The target is an HTH iclR-type domain-containing protein from Streptosporangiaceae.

Target sequence: MAMSEERSPDVQALSDADTRVYEAVAGLAVDGRTATVEEVVQATALPEDAVRRSVATLAEAGWLEEDGGAYALGPHDWGVDR

Starting nanobody, numbered sequentially along the chain: QVQLQESGGGLVQPGGSLRLSCAASGFTISDYEMNWVRQAPEKGLEWVSAIFRLSGKPYYKDSVKGRFTVSRDNAKNTLYLQMNSLKPEDAAQYYCAKPDLSYEGPKYYRGQGTQVTVSS

Structure prediction before any mutation:
């Protein structure tokens, strides 16, 4: 059932760093690969500790899913509340 | 309010071409990862293509590489999917999709879709 508003006023947008990490993982995922922390560090040029915090945060939120020490996209929900 | 309107679908023979359009309002398409997804009658939604905000590079599902081209026209705030060498397996309702990048988790906005039918 669609809603007229797409987001709660208090919903926090992803930080730029988290967005960059997500996009790095997504890029590898579209080629059928999972992403290691090292690969994300190389793709984003972020410090390793920042990448580790980011992938953990994104996995908790459902954007990513950990797979054997690497990361893939979480379950996709292409249906949007409208 | 975010709105997406797909158009340009139709009936085409195998090997034919179509160009889909996705007119966006309520946001600037170049600020977001923009996606094409499709749904065939007996299947769930399937990701087809993306153009990422940061890299600006297009990405494609393997089965459409070399046949489909995603692009955007920022002046018209419109995303495109040029589909060449169409196959029966490409027949689907096609949607463009914009992520709602938030800590509530993955949500995507999409429009009503546009139908692509491939038959002899």
């Amino acid at each position: 059932m669609a809603m007229s508003e797409e987001r709660s006023p208090d919903v926090q947008a992803l930080s730029d760093a988290d967005t960059r990490v997500y996009e790095a993982v997504a890029g590898l995922a579209v080629d059928g690969r999972t992403a290691t922390v090292e690969e994300v560090v190389q793709a984003t040029a972020l410090p390793e500790d920042a990448v580790r915090r980011s992938v953990a945060t994104l996995a908790e939120a459902g954007w990513l899913e950990e797979d054997g020490g690497a990361y893939a996209l979480g379950p996709h929900d292409w249906g949007v509340d409208r | 309010q975010v709105q997406l309107q797909e158009s340009g679908g139709g009936l085409v023979q195998p090997g034919g071409s179509l160009r889909l359009s996705c007119a966006a309002s309520g946001f600037t398409i170049s600020d977001y990862e923009m996606n094409w997804v499709r749904q065939a009658p007996e299947k769930g939604l399937e990701w087809v293509s993306a153009i990422f905000r940061l890299s600006g590079k297009p990405y494609y599902k393997d089965s459409v590489k070399g046949r489909f081209t995603v692009s955007r026209d920022n002046a018209k705030n419109t995303l495109y999917l040029q589909m060449n060498s169409l196959k029966p397996e490409d027949a689907a309702q096609y949607y463009c999709a914009k992520p709602d990048l938030s800590y509530e988790g993955p949500k995507y906005y999409r429009g009503q879709g546009t139908q692509v039918t491939v038959s002899s």

All structures and binding effects here come from computation, and none has been measured.

The first variant is L54F/K98R. Binder Leu54, in CDR2, rests against target Arg20 and Glu23, while Lys98 in CDR3 has no lasting contact. Predicted affinity is higher, and this variant becomes the template. Phe54 keeps the leucine's contacts and adds target Thr19, and binder Ser55 gains a backbone hydrogen bond to Glu23. The ring probably helps by covering more of this helix, since Arg98 finds no stable partner, but the pair does not isolate it.

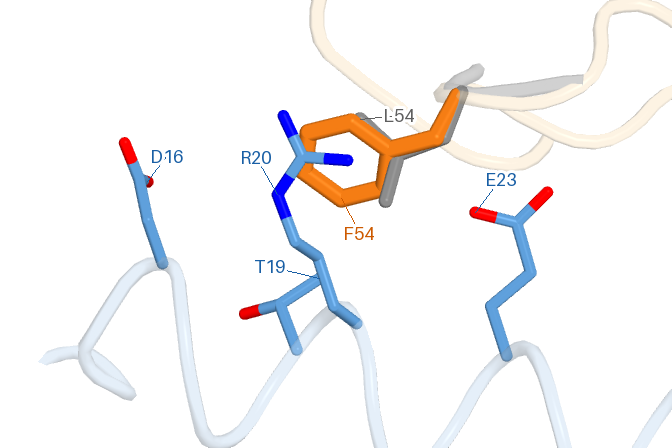
L54F beside target Asp16, Thr19, Arg20 and Glu23, with the old side chain gray, the new one orange and target residues blue. The close-ups each come from a single predicted structure, whose polar contacts are dashed; some don't hold up in repeat predictions, and the text doesn't count them.

S55K replaces a CDR2 serine that hydrogen bonds to target Glu23 through both backbone and side chain. Predicted affinity is lower. Lys55 makes no lasting contact despite the acid nearby, so a flexible positive charge seems a poor trade for those bonds.

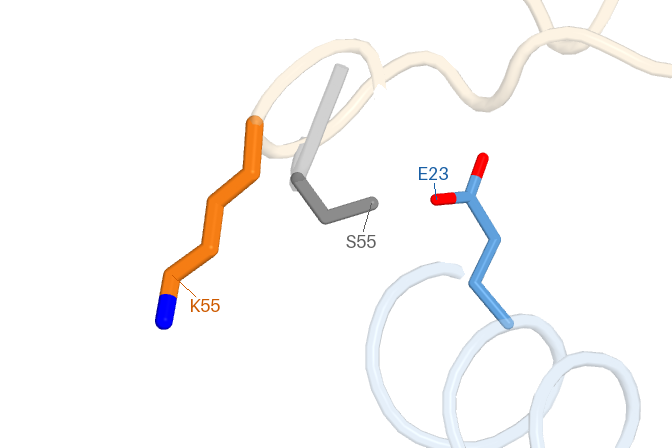
S55K beside target Glu23.

In E33Q/P106R, the original Glu33 of CDR1 only grazes target Tyr22, and Pro106 of CDR3 lies against target Gly62 and Trp63. The pair lowers predicted affinity. Gln33 remains marginal, while Arg106 hydrogen bonds to the target backbone at Gly62 and Pro75. Binder Tyr108 loses target His76. The new bonds may not repay the loss of proline's stiffness.

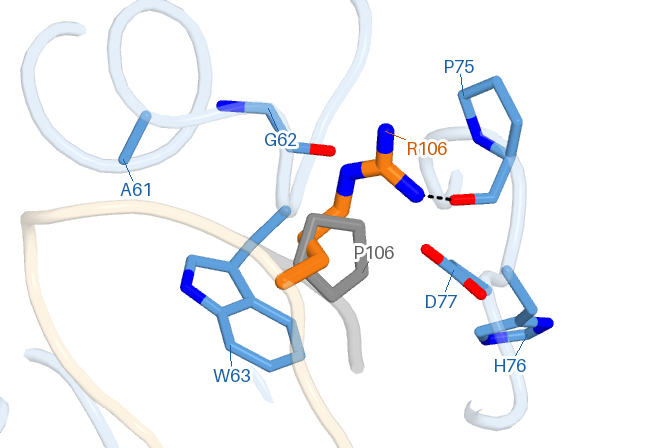
P106R among target Gly62, Trp63, Pro75 and His76.

E33Q/F54G combines the same CDR1 change with replacement of Phe54, which covers target Thr19, Arg20 and Glu23. Predicted affinity is lower than the template's. Gln33 merely brushes the target, Gly54 holds no contact, and binder Ser55 loses its backbone bond to Glu23. Removing the ring is the likelier cause.

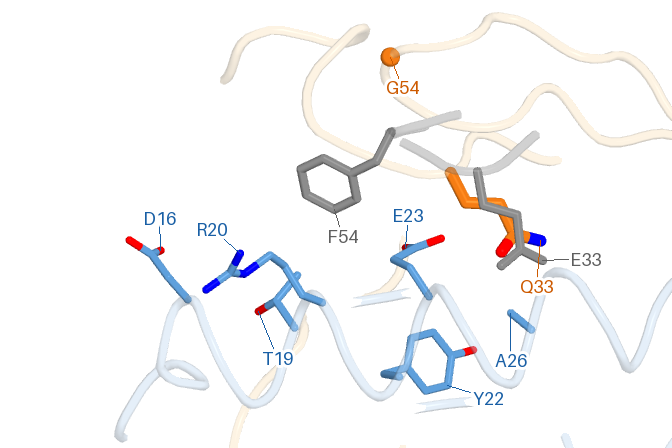
F54G and E33Q along the target helix from Asp16 to Ala26.

R53P/P106R changes Arg53 in CDR2, which forms a salt bridge with target Asp16, and the proline next to target Gly62 and Trp63. The result is lower predicted affinity. The salt bridge disappears and binder Phe54 leaves Thr19 and Arg20, while Arg106 keeps Trp63 and bonds to the backbone of target Gly74. Both the lost charge pair and altered loop shapes could contribute.

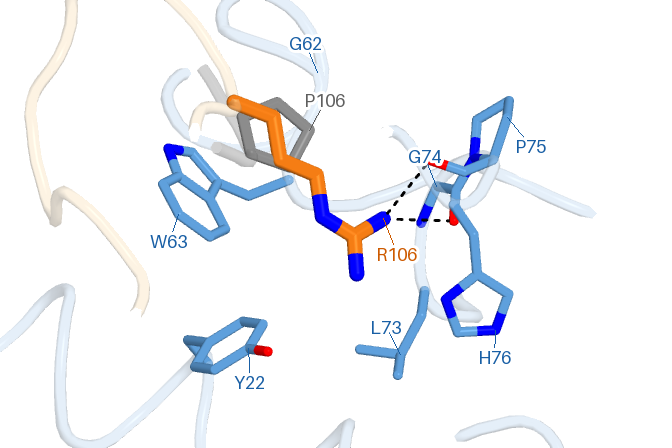
P106R near target Gly62, Trp63 and Gly74.

E33W puts a large ring in place of the glutamate that skims target Tyr22. Predicted affinity is about the same, and the template stays. Trp33 reaches target Thr19, Tyr22 and Trp63, while binder Phe52 loses target Gly27. There seems to be room for bulk here, but little reward for it.

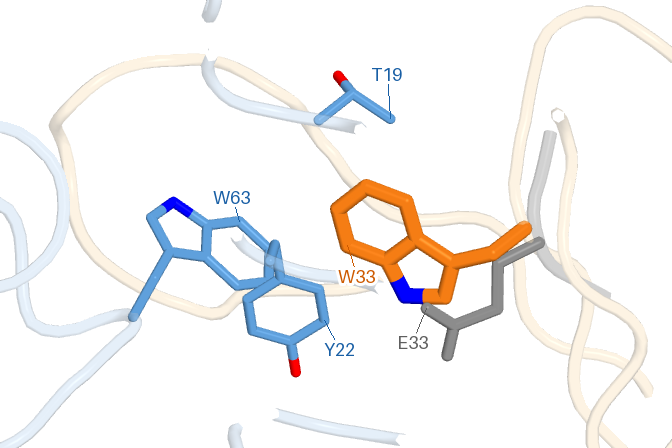
E33W with target Thr19, Tyr22 and Trp63.

F54H/Y103E alters two aromatic residues. Phe54 sits on the target helix, and Tyr103 in CDR3 contacts target Gln12, Ala13, Leu14 and Thr57 while hydrogen bonding to Asp18 and the Ser15 backbone. This variant has lower predicted affinity. His54 stays on the helix and bonds to Thr19, but Glu103 retains only Gln12 and Thr57. An acid probably suits this site poorly, as it lacks the ring's surface and could repel Asp18.

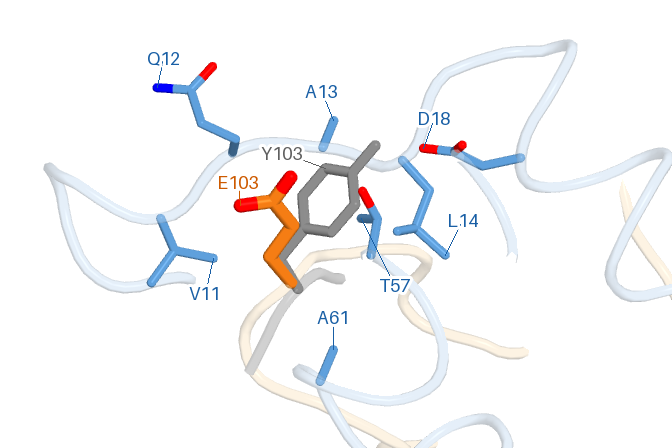
Y103E among target Gln12, Ala13, Leu14, Asp18 and Thr57.

E33Q alone removes the charge from the residue bordering target Tyr22. Predicted affinity hardly moves, so the change is not kept. Gln33 touches target Tyr22 and Ala26 only lightly. This points to P106R and F54G as the causes of the earlier losses in pairs with E33Q.

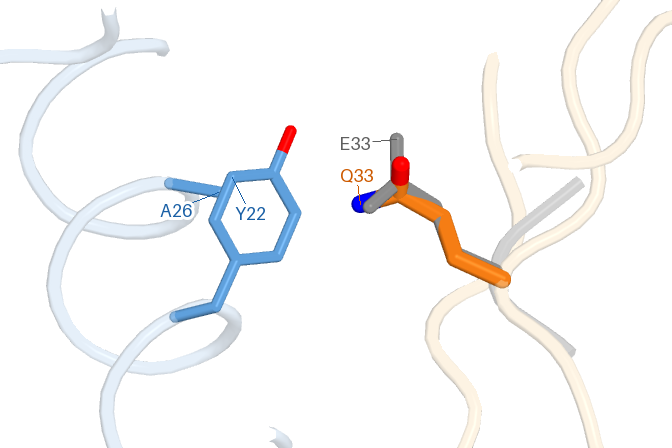
E33Q near target Tyr22 and Ala26.

F52H/S55Y changes two CDR2 residues: Phe52, which lies over target Glu23, Ala26 and Gly27, and Ser55, which bonds to Glu23. Predicted affinity is roughly level, and the template is retained. His52 gives up Ala26 and Gly27 but bonds to the Glu23 backbone, and Tyr55 spreads over target Arg20, Glu23 and Thr44. The new contacts may offset the lost ones.

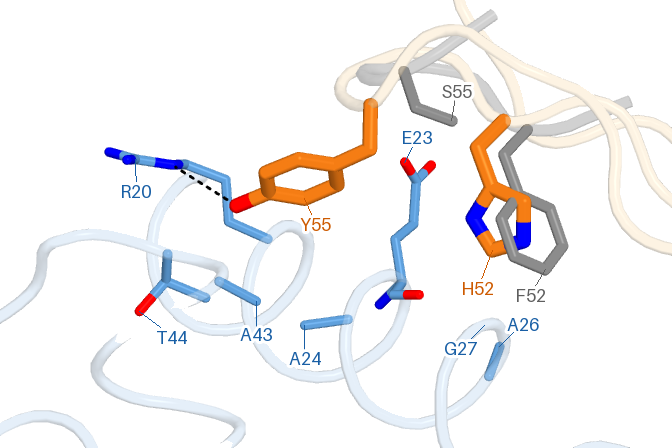
S55Y and F52H with target Arg20, Glu23, Ala26, Gly27 and Thr44.

P106N changes only the proline that meets target Gly62 and Trp63. Predicted affinity comes out lower. Asn106 keeps both contacts and adds hydrogen bonds to the target backbone at Gly62, Pro75 and Asp77, so the contacts do not explain the loss. Proline may hold CDR3 in a shape that fits the target.

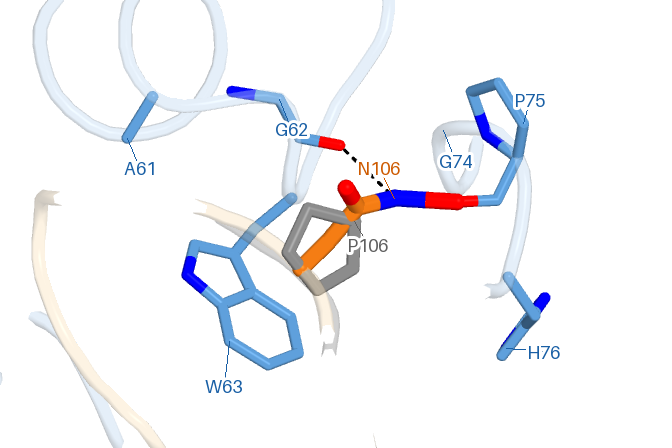
P106N among target Gly62, Trp63, Pro75 and His76.

E33M/S102T replaces Glu33, at the edge of target Tyr22, and Ser102 of CDR3, which touches target Val11 and makes a backbone hydrogen bond to Trp63. Predicted affinity is higher, and both changes enter the template. Met33 settles against target Tyr22 and Glu23, and Thr102 adds Gln12 to the serine's contacts. Extra nonpolar surface at either site could account for the gain, and threonine's branching may also steady the loop.

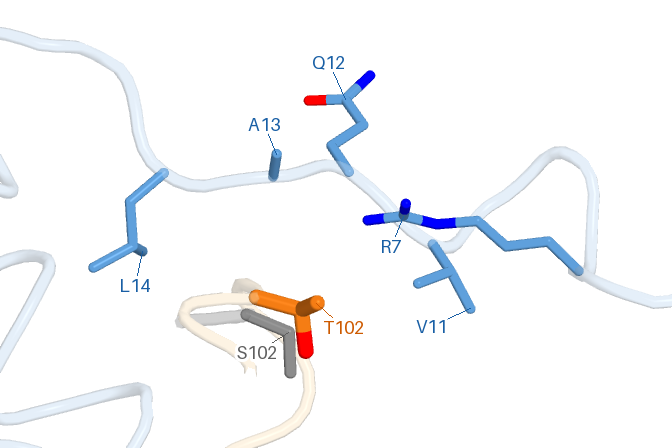
S102T beside target Val11, Gln12, Ala13 and Leu14.

F52R/R53Y exchanges the order of ring and charge in CDR2. Phe52 covers target Glu23, Ala26 and Gly27, and Arg53 pairs with Asp16 and bonds through its backbone to Glu23. Predicted affinity is much lower. Arg52 scarcely reaches Glu23, Tyr53 contacts only that residue, and binder Phe54 loses Thr19 and Arg20. The loop's fit along the helix appears to suffer as a whole.

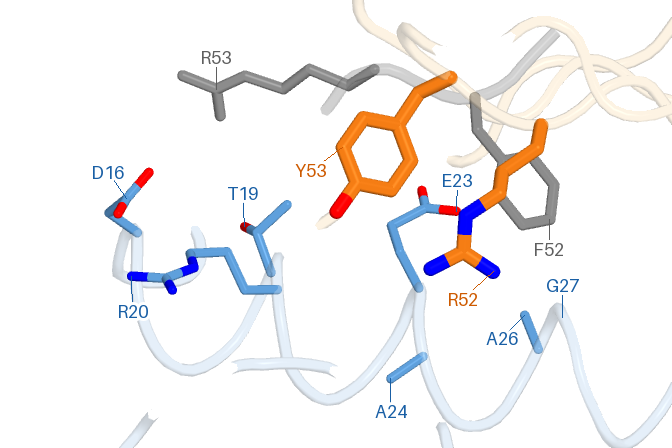
R53Y and F52R along target Asp16, Glu23, Ala26 and Gly27.

In Y59L/P106Q, the outgoing Tyr59 of CDR2 touches target Val30, and Pro106 touches Gly62 and Trp63. The variant is far lower in predicted affinity. Leu59 keeps Val30 and Gln106 forms new hydrogen bonds, including one to target His76, but binder Met33 and Phe54 both lose target Glu23. Losing the proline probably contributes, though the smaller residue at 59 may also cost something.

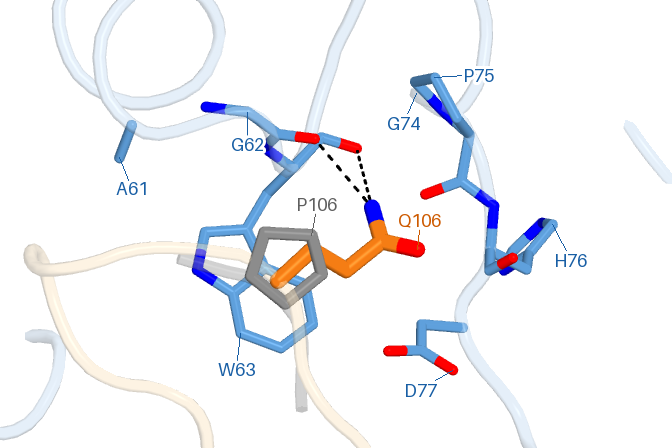
P106Q among target Gly62, Trp63, Pro75 and His76.

F52H/E104V replaces the ring over target Glu23, Ala26 and Gly27, along with a CDR3 glutamate next to target Val11. Much lower predicted affinity follows. Val104 still meets Val11, but His52 nearly loses contact, and binder Arg53 switches its salt bridge from Asp16 to Glu23. F52H is tolerated alongside S55Y, so that tyrosine may compensate for it, or E104V may carry a cost of its own.

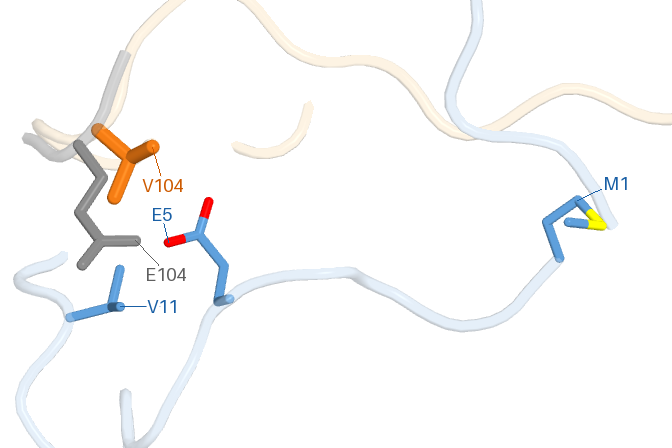
E104V with target Met1, Glu5 and Val11.

P99L changes another CDR3 proline, which also rests on target Trp63. Predicted affinity is higher, and Leu99 joins the template. The binder shifts position, bringing Leu99 and Phe52 against target Trp78, Phe54 against Asp16 and Leu101 against Tyr22. The gain probably comes from a better hydrophobic setting for Trp78, together with the accompanying rearrangement.

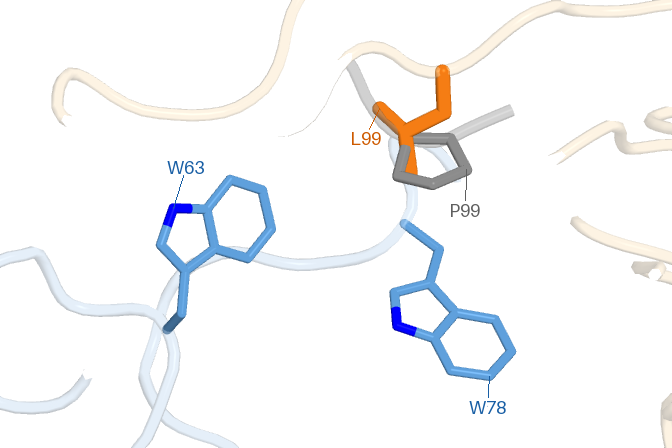
P99L with target Trp63 and Trp78.

F54A/P106R replaces Phe54, now spanning target Asp16, Thr19, Arg20 and Glu23, and Pro106, now against Trp63 and His76. Predicted affinity falls far below the template's. Ala54 keeps only its backbone bond to Glu23, while Arg106 adds bonds to the target backbone. The binder moves, and target Trp78 leaves Phe52 for binder Asn35, Val37 and Leu45. Lost helix coverage and a looser CDR3 plausibly add up.

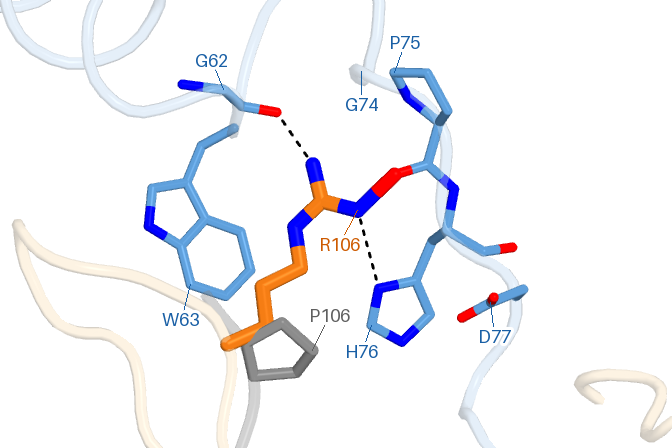
P106R near target Gly62, Trp63, Pro75 and His76.

M33L swaps a methionine that, in this template, only brushes target Tyr22. Predicted affinity is essentially unchanged, and Met33 stays. Leu33 is just as peripheral, which may explain the indifference, although binder Tyr108 loses its contacts with target Trp78.

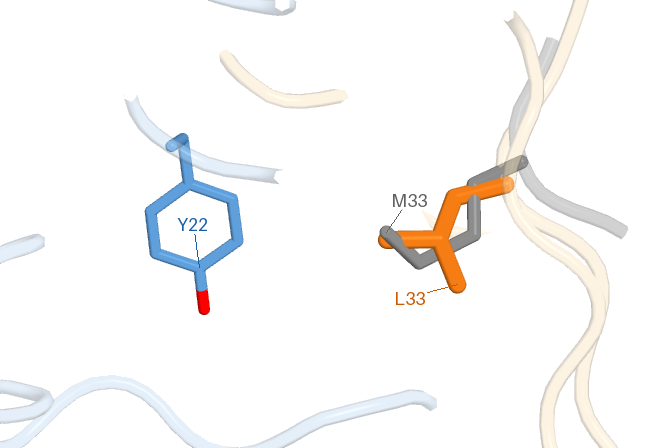
M33L beside target Tyr22.

F54L restores the starting leucine in place of the ring across target Asp16, Thr19, Arg20 and Glu23. This lowers predicted affinity. Leu54 keeps most of those contacts but holds Glu23 only by its backbone bond. The binder shifts, Phe52 leaves target Trp78, and Tyr108 loses its bonds to the backbone of Asp77 and Trp78. This single change supports a benefit from phenylalanine itself, perhaps in setting the binder's orientation.

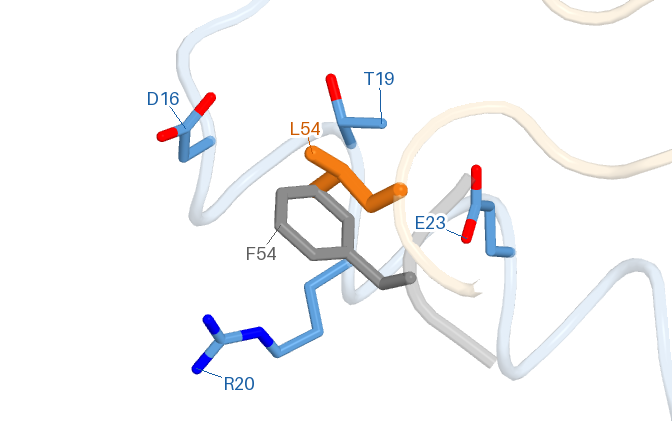
F54L beside target Asp16, Thr19, Arg20 and Glu23.

F52I/F54L makes the same reversion and also replaces Phe52, which links target Glu23, Ala26 and Gly27 with Trp78. Here predicted affinity is much lower. The binder again shifts, with Ile52 retaining only Glu23 and Leu54 just grazing Arg20 and Glu23. Branched aliphatic side chains seem unable to cover the helix as the two flat rings do.

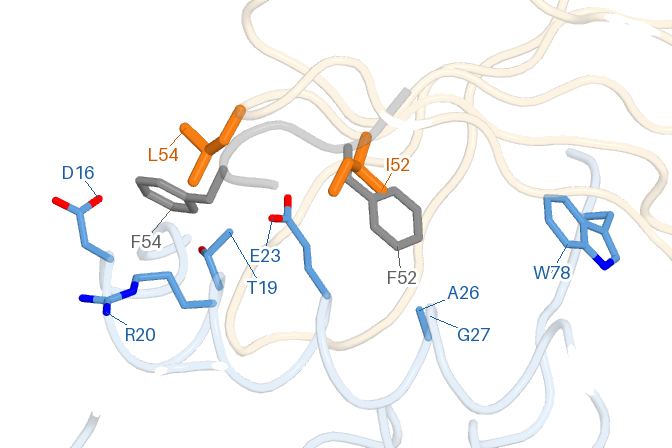
F54L and F52I with target Arg20, Glu23, Ala26, Gly27 and Trp78.

The best design overall carries E33M/L54F/K98R/P99L/S102T. Its predicted affinity is much higher than the starting nanobody's, and its interface is modelled with confidence.

Final sequence: QVQLQESGGGLVQPGGSLRLSCAASGFTISDYMMNWVRQAPEKGLEWVSAIFRFSGKPYYKDSVKGRFTVSRDNAKNTLYLQMNSLKPEDAAQYYCARLDLTYEGPKYYRGQGTQVTVSS

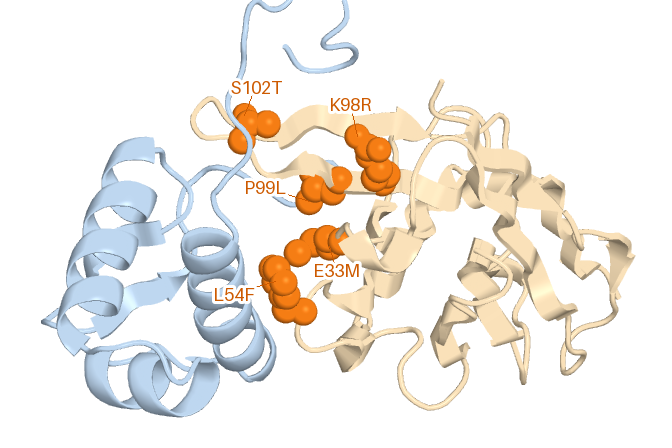
The final complex, with the target pale blue, the binder pale orange and side chains that differ from the start shown as orange spheres.

The predictions favor a binder that lays aromatic rings along the target helix from Asp16 to Val30. Binder Phe52 and Phe54 provide that cover, with Tyr59 at one end, positively charged Arg53 pairing with Asp16 at the other, and small, polar Ser55 bonding to Glu23. In CDR3, they favor Tyr103 against target Gln12 to Asp18, supported by backbone bonds from Leu101 and Thr102, and a rigid Pro106 beside target Trp63. Target Trp78 appears to want hydrophobic neighbors, supplied by binder Leu99, Trp47, Phe52 and Tyr108. Binder position 33 tolerates varied side chains, and the separate contributions of Met33, Arg98 and Thr102 remain unresolved.

By the same predictions, the binder changes to avoid are smaller residues at 54, lysine at 55 and flexible polar residues at 106, even when they add hydrogen bonds. Evidence from paired changes also argues against a nonaromatic residue at 52, loss of Arg53 and an acid at 103.